A small alanine sits amid the acidic side chains of this site on the bacterial tRNA (cytidine(34)-2'-O)-methyltransferase, offering a nonpolar spot on a charged surface. The design set against it is a helical minibinder of 73 residues. Every structure and every effect on binding described here is a computer prediction, not a measurement.

Target sequence: MAGTSFLLPPPFHIVLVQPEIPPNTGSIARLCGATDTVLHLVRPLGFSTDDKHLKRAGLDYWKFVDIRYWDSFEEFLAAQDELRLHFFTTKVERTYTEVAYQPGDYLVFGRETKGLPEETISLYRERCATIPMSNPNIRSINLGMAAAVVLYEAIRQRDLG

Starting binder: QREDLSPEERERTAALFRALVKIKFELRRAGIRSAEEIKRELRRNKAYIKEQAPGATPEEVEEAFRRFERLLQ

Co-folded model of the target and the binder:
Amino acid sequence: MAGTSFLLPPPFHIVLVQPEIPPNTGSIARLCGATDTVLHLVRPLGFSTDDKHLKRAGLDYWKFVDIRYWDSFEEFLAAQDELRLHFFTTKVERTYTEVAYQPGDYLVFGRETKGLPEETISLYRERCATIPMSNPNIRSINLGMAAAVVLYEAIRQRDLG
Amino acid sequence: QREDLSPEERERTAALFRALVKIKFELRRAGIRSAEEIKRELRRNKAYIKEQAPGATPEEVEEAFRRFERLLQ
Repeated sequence: MAGTSFLLPPPFHIVLVQPEIPPNTGSIARLCGATDTVLHLVRPLGFSTDDKHLKRAGLDYWKFVDIRYWDSFEEFLAAQDELRLHFFTTKVERTYTEVAYQPGDYLVFGRETKGLPEETISLYRERCATIPMSNPNIRSINLGMAAAVVLYEAIRQRDLG
Repeated sequence: QREDLSPEERERTAALFRALVKIKFELRRAGIRSAEEIKRELRRNKAYIKEQAPGATPEEVEEAFRRFERLLQ
């Protein structure tokens, strides 16, 4: 196709490792749909994805999002190039704005109650980043808000560069 | 989630995969990117990988390798 070598850049990917709270996952799915971002859900999930639970959570648009499921985090990691993965945690100093995002990169977030597994953070520490919080009494940012903040920084870098 | 496995079998499988993932990452960080070369290097490290999952049978180890190699890009 003439001129098509400049088709859309590879999409970003958001990865939720064992998400627990349906509204958080629902808002992130909407975000992914709005941005042509691929959503990965790594089992176990803290909720059912059958139609009844999705309707109770108000997620009728779920069918419009490119959602991929993984039976375990280890299987997800086996399938990926880890050099394209960025991990978000409160346990490091490097901020999310110091990361150089590339089209096609994966933005990996942990579960609401405990974040990412500690062995993951240890192994991939050089690929971890945080969203700074100025109030030491606040332990974390809502998962949906964290995903949106990081995704739009990645998009900003892609678009303005 | 593999619902047909016992908790002990699930943990051994997970431990094998964690070891495989770790070695893959180390190889890629060292500049080894070819899936075929990574598969070869993983097999050369089979004894170490087995040690990370105490009690894993030879059949469990081989199945973990085959499954991992199918996922590898």

That alanine is the target's Ala78, in a helix with Glu74, Glu75, Leu77 and Ala79. The binder meets this helix with Phe17, Arg18, Val21 and Lys24 from its first helix and Arg67, Phe68 and Leu71 from its third, while its Phe25 reaches the target's Glu82, Leu123 and Tyr124. Each trial makes swaps in the parent, the best binder so far.

## Trial 1: Arg18Val/Leu71Ala

Arg18Val/Leu71Ala ranks far worse than the starting design, which remains the parent. In the binder's first helix, Arg18 forms salt bridges with the target's Glu74 and Glu119, whereas valine merely rests against the latter. In the third helix, alanine hardly reaches the target's Glu75, Ala78 and Ala79, which leucine covers. Either the lost charge pairing or the thinner packing could be responsible.

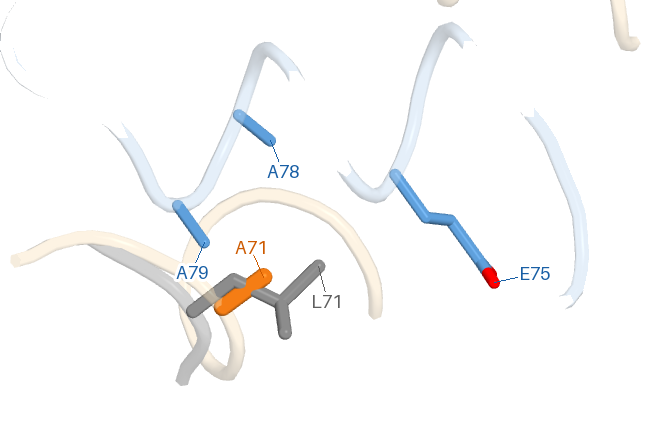
Leu71Ala beside the target's Glu75, Ala78 and Ala79, with the old side chain in gray, the new one in orange and target residues in blue. Here and below, any dashes link polar atoms that lie close in one sampled model; the text goes by what most predictions agree on, which may be fewer bonds.

## Trial 2: Thr13His/Phe25Val

With Thr13His/Phe25Val the design ranks better and becomes the parent. Histidine grazes the target's Glu75, where threonine makes no lasting contact. Valine keeps phenylalanine's contacts with the target's Leu123 and Tyr124 but withdraws from Glu82. That glutamate trades its salt bridges with the binder's Lys24 and Arg28 for one with Arg29, which also hydrogen-bonds to the backbone of target Leu123. The binder's Arg67 additionally pairs with target Asp71. The smaller valine may make room for Arg29, although neither swap is tested alone.

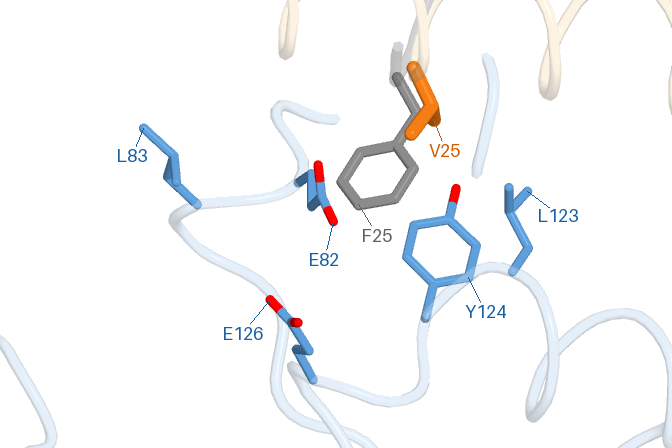
Phe25Val with the target's Glu82, Leu123 and Tyr124.

## Trial 3: Lys24Glu/Leu71Lys

Lys24Glu/Leu71Lys ranks far worse and is dropped. The variant cannot be placed reliably on the target, so only the parent's contacts offer clues. There, Lys24 donates hydrogen bonds to the target backbone at Leu77, Ala78 and Gln80. Carbonyl oxygens at the end of a helix suit a positive side chain and would probably repel glutamate. The other swap would put a charge against nonpolar alanines.

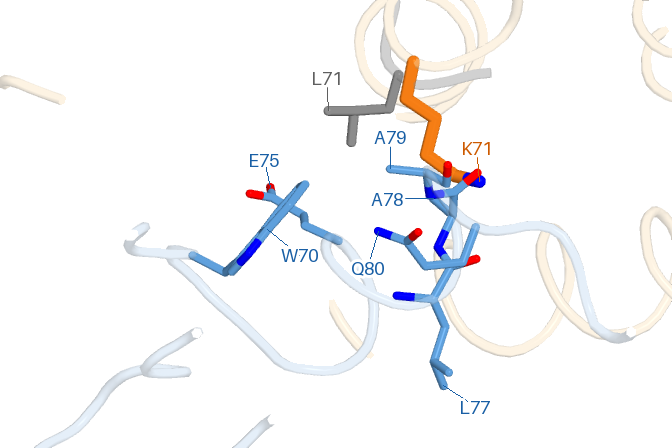
Leu71Lys, superimposed on the parent's pose, near the target's Glu75, Ala78 and Ala79.

## Trial 4: Lys22Phe/Val25Ile

The pair Lys22Phe/Val25Ile ranks far worse, and the parent stands. The binder's Lys22 lies against target Leu123, which the more hydrophobic phenylalanine only brushes. Isoleucine, one carbon larger than valine, restores contact with target Glu82 and may crowd that carboxylate. These modest changes do not fully explain so large a drop.

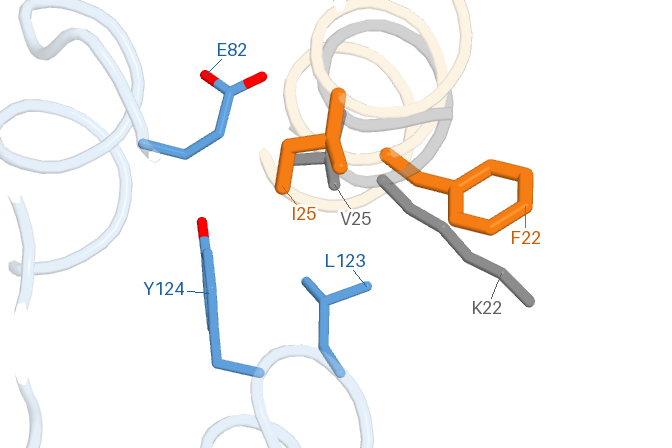
Lys22Phe/Val25Ile facing the target's Glu82, Leu123 and Tyr124.

## Trial 5: Ala14Glu/Leu71Phe

Ala14Glu/Leu71Phe gives a design that ranks far worse and is not kept. Alanine at binder position 14 just reaches target Glu74; glutamate contacts target Ser72 but brings a like charge near Glu74. Phenylalanine covers the same target residues as leucine, yet the binder's Arg67 loses its salt bridge to target Asp71 and its packing against Glu75. The ring may disturb this neighbor, though the swaps cannot be separated.

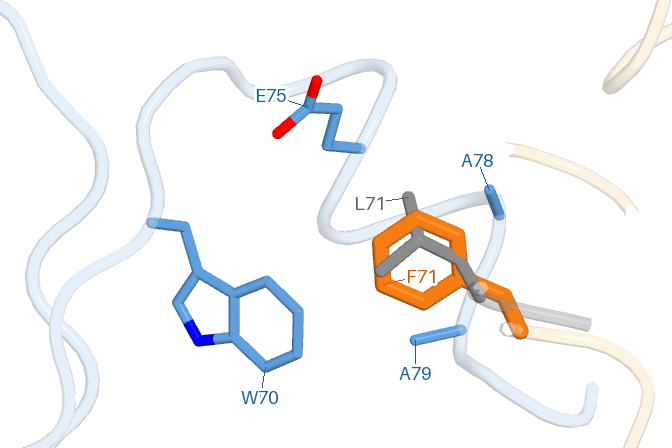
Leu71Phe against the target's Trp70, Glu75, Ala78 and Ala79.

## Trial 6: Arg2Tyr/Ala14Arg

Arg2Tyr/Ala14Arg ranks better, and both swaps are carried forward. In the binder's opening loop, Arg2 has no stable partner, whereas tyrosine settles against target Asp71. Arginine at position 14 extends well beyond alanine to lie along the target's Ser72 and Glu74, without forming a salt bridge. The gain plausibly comes from widening the interface onto the target's loop.

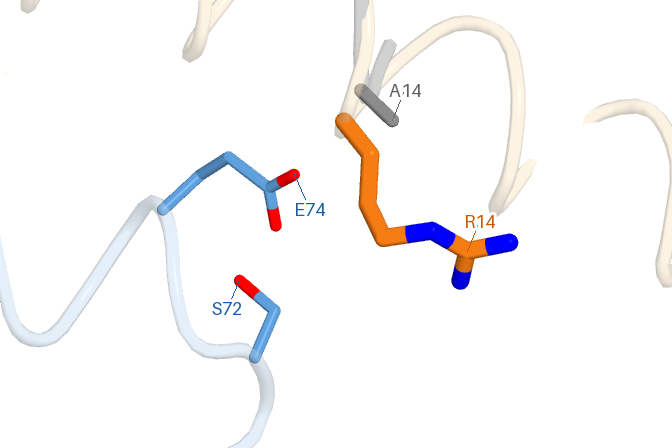
Ala14Arg alongside the target's Ser72 and Glu74.

## Trial 7: Arg14Val/Val25Phe

After Arg14Val/Val25Phe the design ranks far worse, so the parent is retained. The binder's Val14 touches target Glu74 but falls short of Ser72. Phenylalanine again presses on target Glu82, which switches from the binder's Arg29 back to Lys24, and Arg29 also loses its hydrogen bond to target Leu123. This partial reversal of trial 2 suggests that bulk at position 25 displaces Arg29.

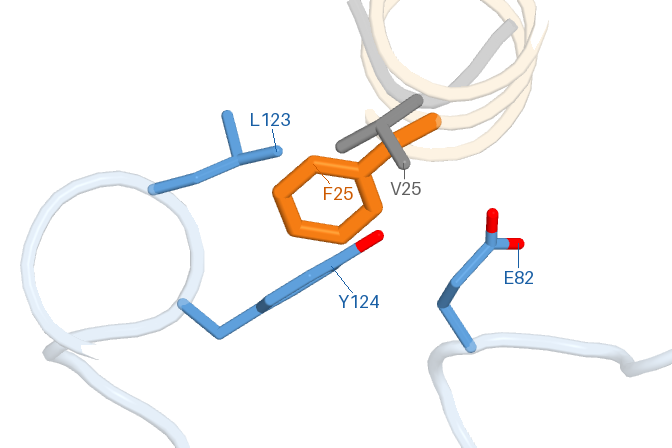
Val25Phe among the target's Glu82, Leu123 and Tyr124.

## Trial 8: Tyr2Glu/Arg14Val

Tyr2Glu/Arg14Val ranks worse and is set aside. Tyrosine's packing against target Asp71 gives way to a negative charge near both Asp71 and Glu75, and the binder's Arg67 loses its bridge to that aspartate. Valine again misses target Ser72. Repulsion and reduced coverage of the target's loop may both contribute.

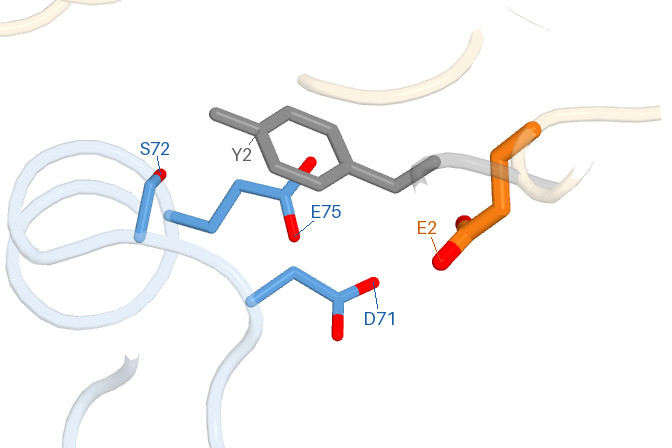
Tyr2Glu near the target's Asp71, Ser72 and Glu75.

## Trial 9: Val25Trp/Arg28Ser

The Val25Trp/Arg28Ser variant ranks far worse, leaving the parent in place. Tryptophan leaves target Leu123 and spreads over Leu77, Glu82, Leu85 and Tyr124, while serine gives up arginine's faint contact with target Gln80 and Asp81. The binder's Lys24 and Arg29 lose their hydrogen bonds to the target backbone at Leu77 and Leu123, respectively. Broader packing apparently fails to repay the polar contacts lost.

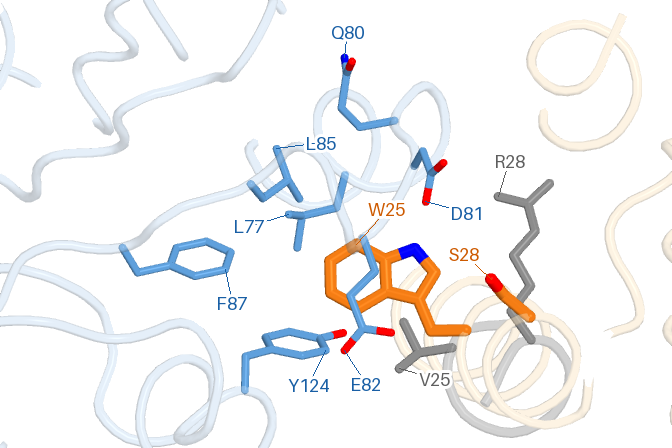
Val25Trp/Arg28Ser with the target's Leu77, Gln80, Asp81, Glu82, Leu85 and Tyr124.

## Trial 10: Arg29Tyr/Leu72Val

Arg29Tyr/Leu72Val ranks far worse and is discarded. The binder's Arg29 pairs with target Glu82 and bonds to the Leu123 backbone, but uncharged tyrosine only skims the target's Leu123 and Arg127. Glu82 turns instead to the binder's Lys24, Val25 and Arg28. Binder position 72 scarcely meets target Ala78 with either side chain, making the lost arginine the likelier cause.

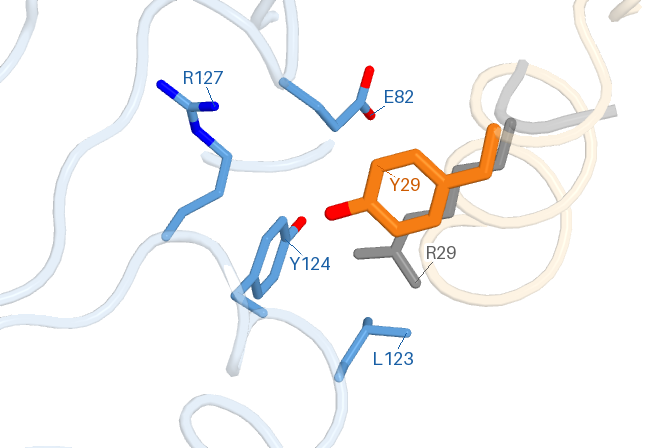
Arg29Tyr beside the target's Glu82, Leu123, Tyr124 and Arg127.

## Trial 11: Arg33Leu/Arg67Asn

With Arg33Leu/Arg67Asn, the binder ranks far worse, and neither swap is kept. Arg67, in the third helix, forms salt bridges with the target's Asp71 and Glu75, while Arg33, in a binder loop, lightly touches target Leu83. Neither replacement holds a contact. A new bridge from binder Arg28 to target Asp81 seems too little to offset removing positive charge from an acidic interface.

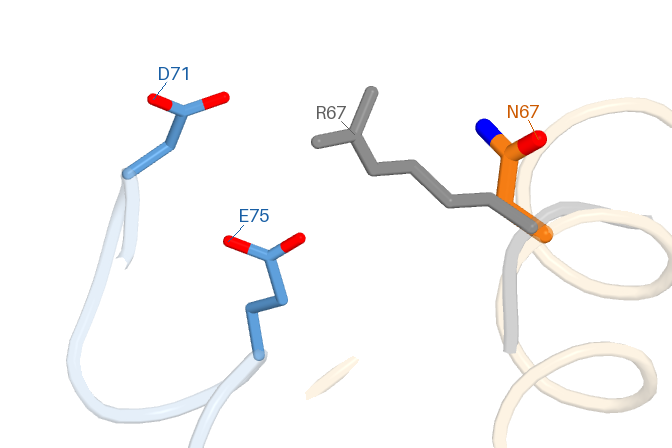
Arg67Asn opposite the target's Asp71 and Glu75.

## Trial 12: Gln1Gly/Phe17Leu

Gln1Gly/Phe17Leu ranks better, giving a new parent. The binder's first residue has no lasting contact in either form. In the first helix, leucine retains phenylalanine's packing against the target's Glu74 and Glu75 but not Ala78, and binder Arg67 loses its bridge to target Asp71. Since contacts are only lost, they do not explain the improvement.

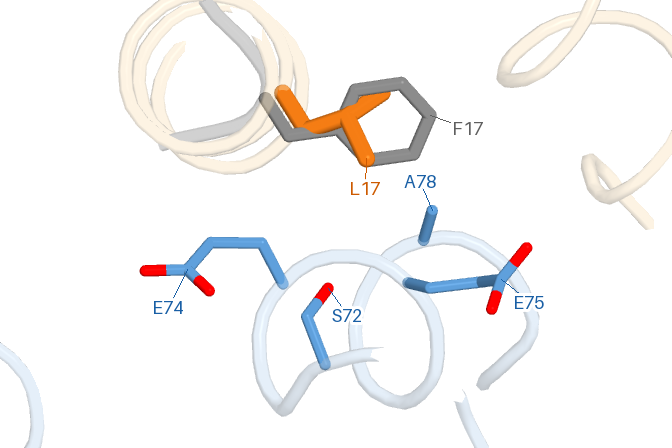
Phe17Leu with the target's Ser72, Glu74, Glu75 and Ala78.

## Trial 13: Arg14Gly/Leu71Tyr

The combination Arg14Gly/Leu71Tyr ranks worse and goes no further. Tyrosine preserves leucine's packing and adds a hydrogen bond to target Glu75, and binder Arg28 gains a bridge to target Glu82. Glycine, however, surrenders nearly all of arginine's contact with the target's Ser72 and Glu74. It also tends to destabilize helices, so its cost may outweigh the new bonds, though the ring at position 71 could carry its own penalty.

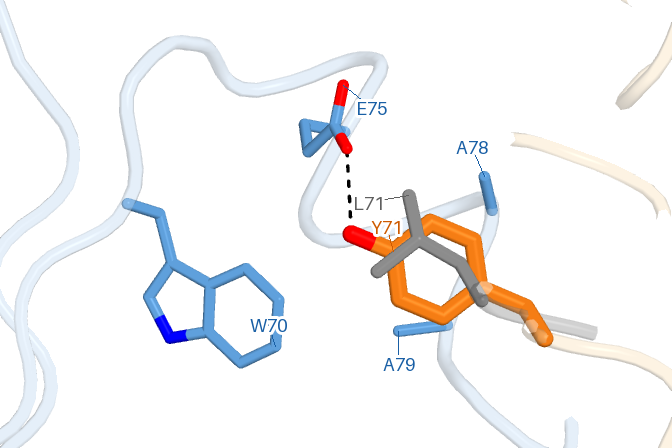
Leu71Tyr against the target's Trp70, Glu75, Ala78 and Ala79.

## Trial 14: Lys24Asp/Arg29Met

Lys24Asp/Arg29Met ranks far worse, and the parent is unchanged. No dependable model of the complex emerges. Aspartate cannot donate lysine's hydrogen bonds to the target backbone at Leu77, Ala78 and Gln80, and methionine cannot reproduce arginine's links to target Glu82 and Leu123. The first helix probably loses its main polar anchors together.

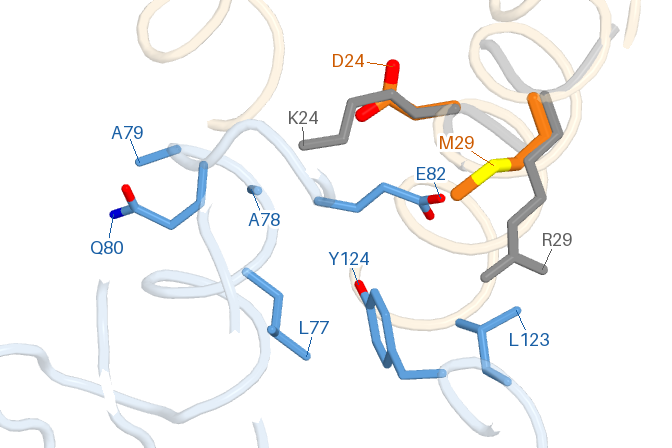
Lys24Asp/Arg29Met, overlaid on the parent's pose, with the target's Leu77, Ala78, Gln80, Glu82 and Leu123.

## Trial 15: Val25Leu/Arg28Asn

A design carrying Val25Leu/Arg28Asn ranks worse and is not adopted. Leucine keeps valine's contact with target Tyr124 and extends to Glu82, while asparagine loses arginine's light touch on target Gln80 and Asp81. The binder's Arg67 regains target Asp71, but its Lys24 loses the hydrogen bond to target Leu77. Once more, a side chain larger than valine may be unsettling its polar neighbors.

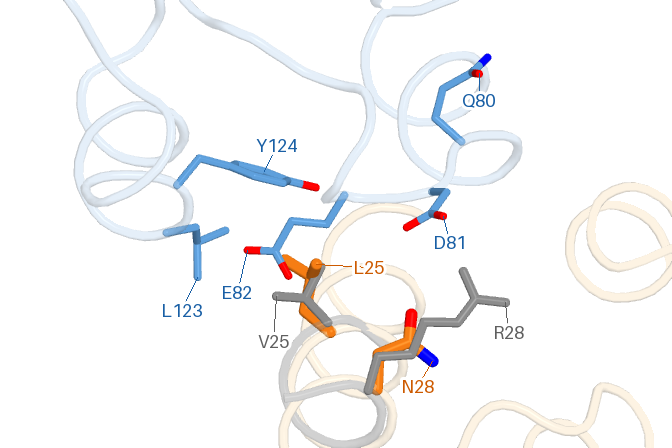
Val25Leu/Arg28Asn near the target's Gln80, Asp81, Glu82 and Tyr124.

## Trial 16: Arg33Leu/Arg67His

Arg33Leu/Arg67His ranks far worse, so the parent stays. In that parent, Arg33 and Arg67 form salt bridges with the target's Asp81 and Glu75, respectively; the variant's position on the target is too uncertain to assign contacts. Leucine is uncharged and histidine is short and mostly neutral, so lost charge pairing is a reasonable inference, as in trial 11. Neither trial shows which arginine matters more.

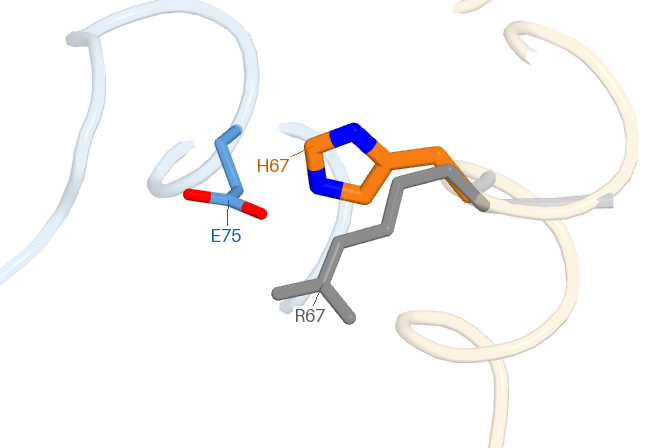
Arg67His, placed on the parent's pose, beside the target's Glu75.

## Trial 17: Tyr2Asn/Arg18Asn

With Tyr2Asn/Arg18Asn the design ranks worse and is dropped. Asparagine at binder position 2 retains little of tyrosine's contact with target Asp71. At position 18, a hydrogen bond to target Glu119 replaces packing and salt bridges with both Glu74 and Glu119. The binder's Arg14 and Lys22 pair with those glutamates instead, apparently without making up the difference.

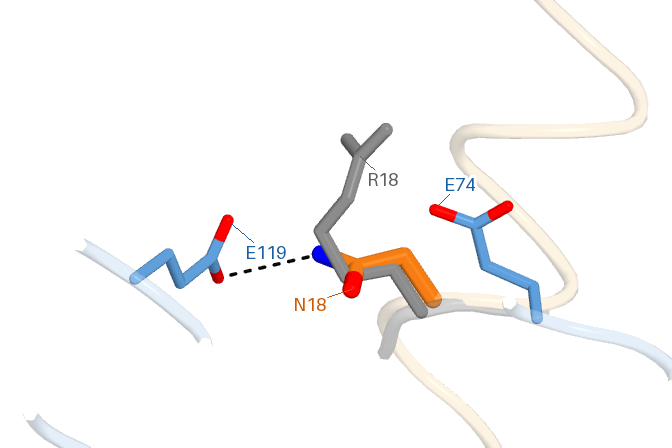
Arg18Asn with the target's Glu74 and Glu119.

## Trial 18: Arg14Glu/Leu72Tyr

Arg14Glu/Leu72Tyr ranks about level with the parent and does not replace it. Glutamate keeps arginine's contact with target Ser72 despite a like charge near Glu74, and tyrosine, like leucine, only grazes target Ala78. The binder's Tyr2 gains a hydrogen bond to target Ser72 and packs against Ser72 and Glu75, while its Arg33 loses target Asp81. Gains may offset losses, but a positive charge at position 14 appears dispensable.

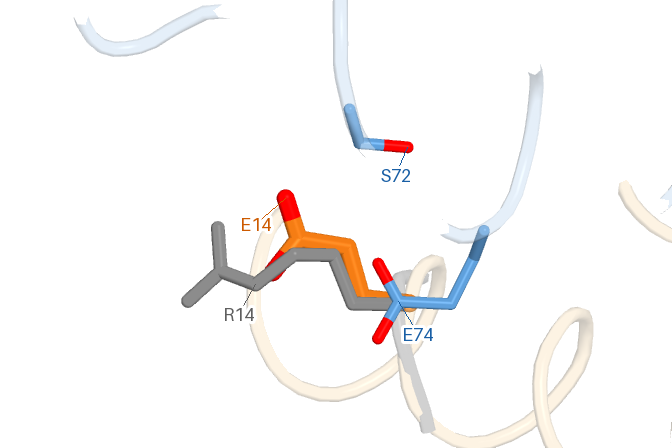
Arg14Glu alongside the target's Ser72 and Glu74.

## What the target wants

The best design overall comes from trial 12. It carries Gln1Gly/Arg2Tyr/Thr13His/Ala14Arg/Phe17Leu/Phe25Val, ranks far better than the start, and has a confidently predicted interface.

Final binder: GYEDLSPEERERHRALLRALVKIKVELRRAGIRSAEEIKRELRRNKAYIKEQAPGATPEEVEEAFRRFERLLQ

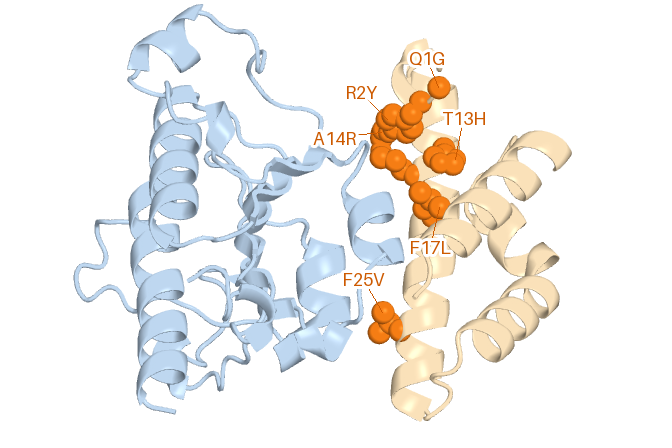
The final complex, with the target in pale blue, the binder in pale orange and side chains that differ from the start as orange spheres.

Because the swaps come in pairs, preferences at single positions remain inferences. The predictions favor a compact nonpolar center, with the binder's Leu17, Val21, Phe68 and Leu71 covering the target helix around Ala78. At binder position 71, designs with leucine outrank those with smaller, charged or aromatic side chains. At position 25 the preference is for valine, which reaches target Tyr124 while leaving Glu82 clear.

Around this center, the predictions favor long, positive binder side chains: Lys24 for the backbone carbonyls at the end of the target helix, Arg29 for target Glu82 and the Leu123 backbone, Arg18 for target Glu74 and Glu119, and Arg33 and Arg67 for target Asp81 and Glu75. At the edge, they favor the binder's Tyr2 against target Asp71 and a residue at position 14 long enough to reach target Ser72. They weigh against acids at binder positions 2 and 24, neutral replacements for these salt-bridging arginines, and added bulk at position 25.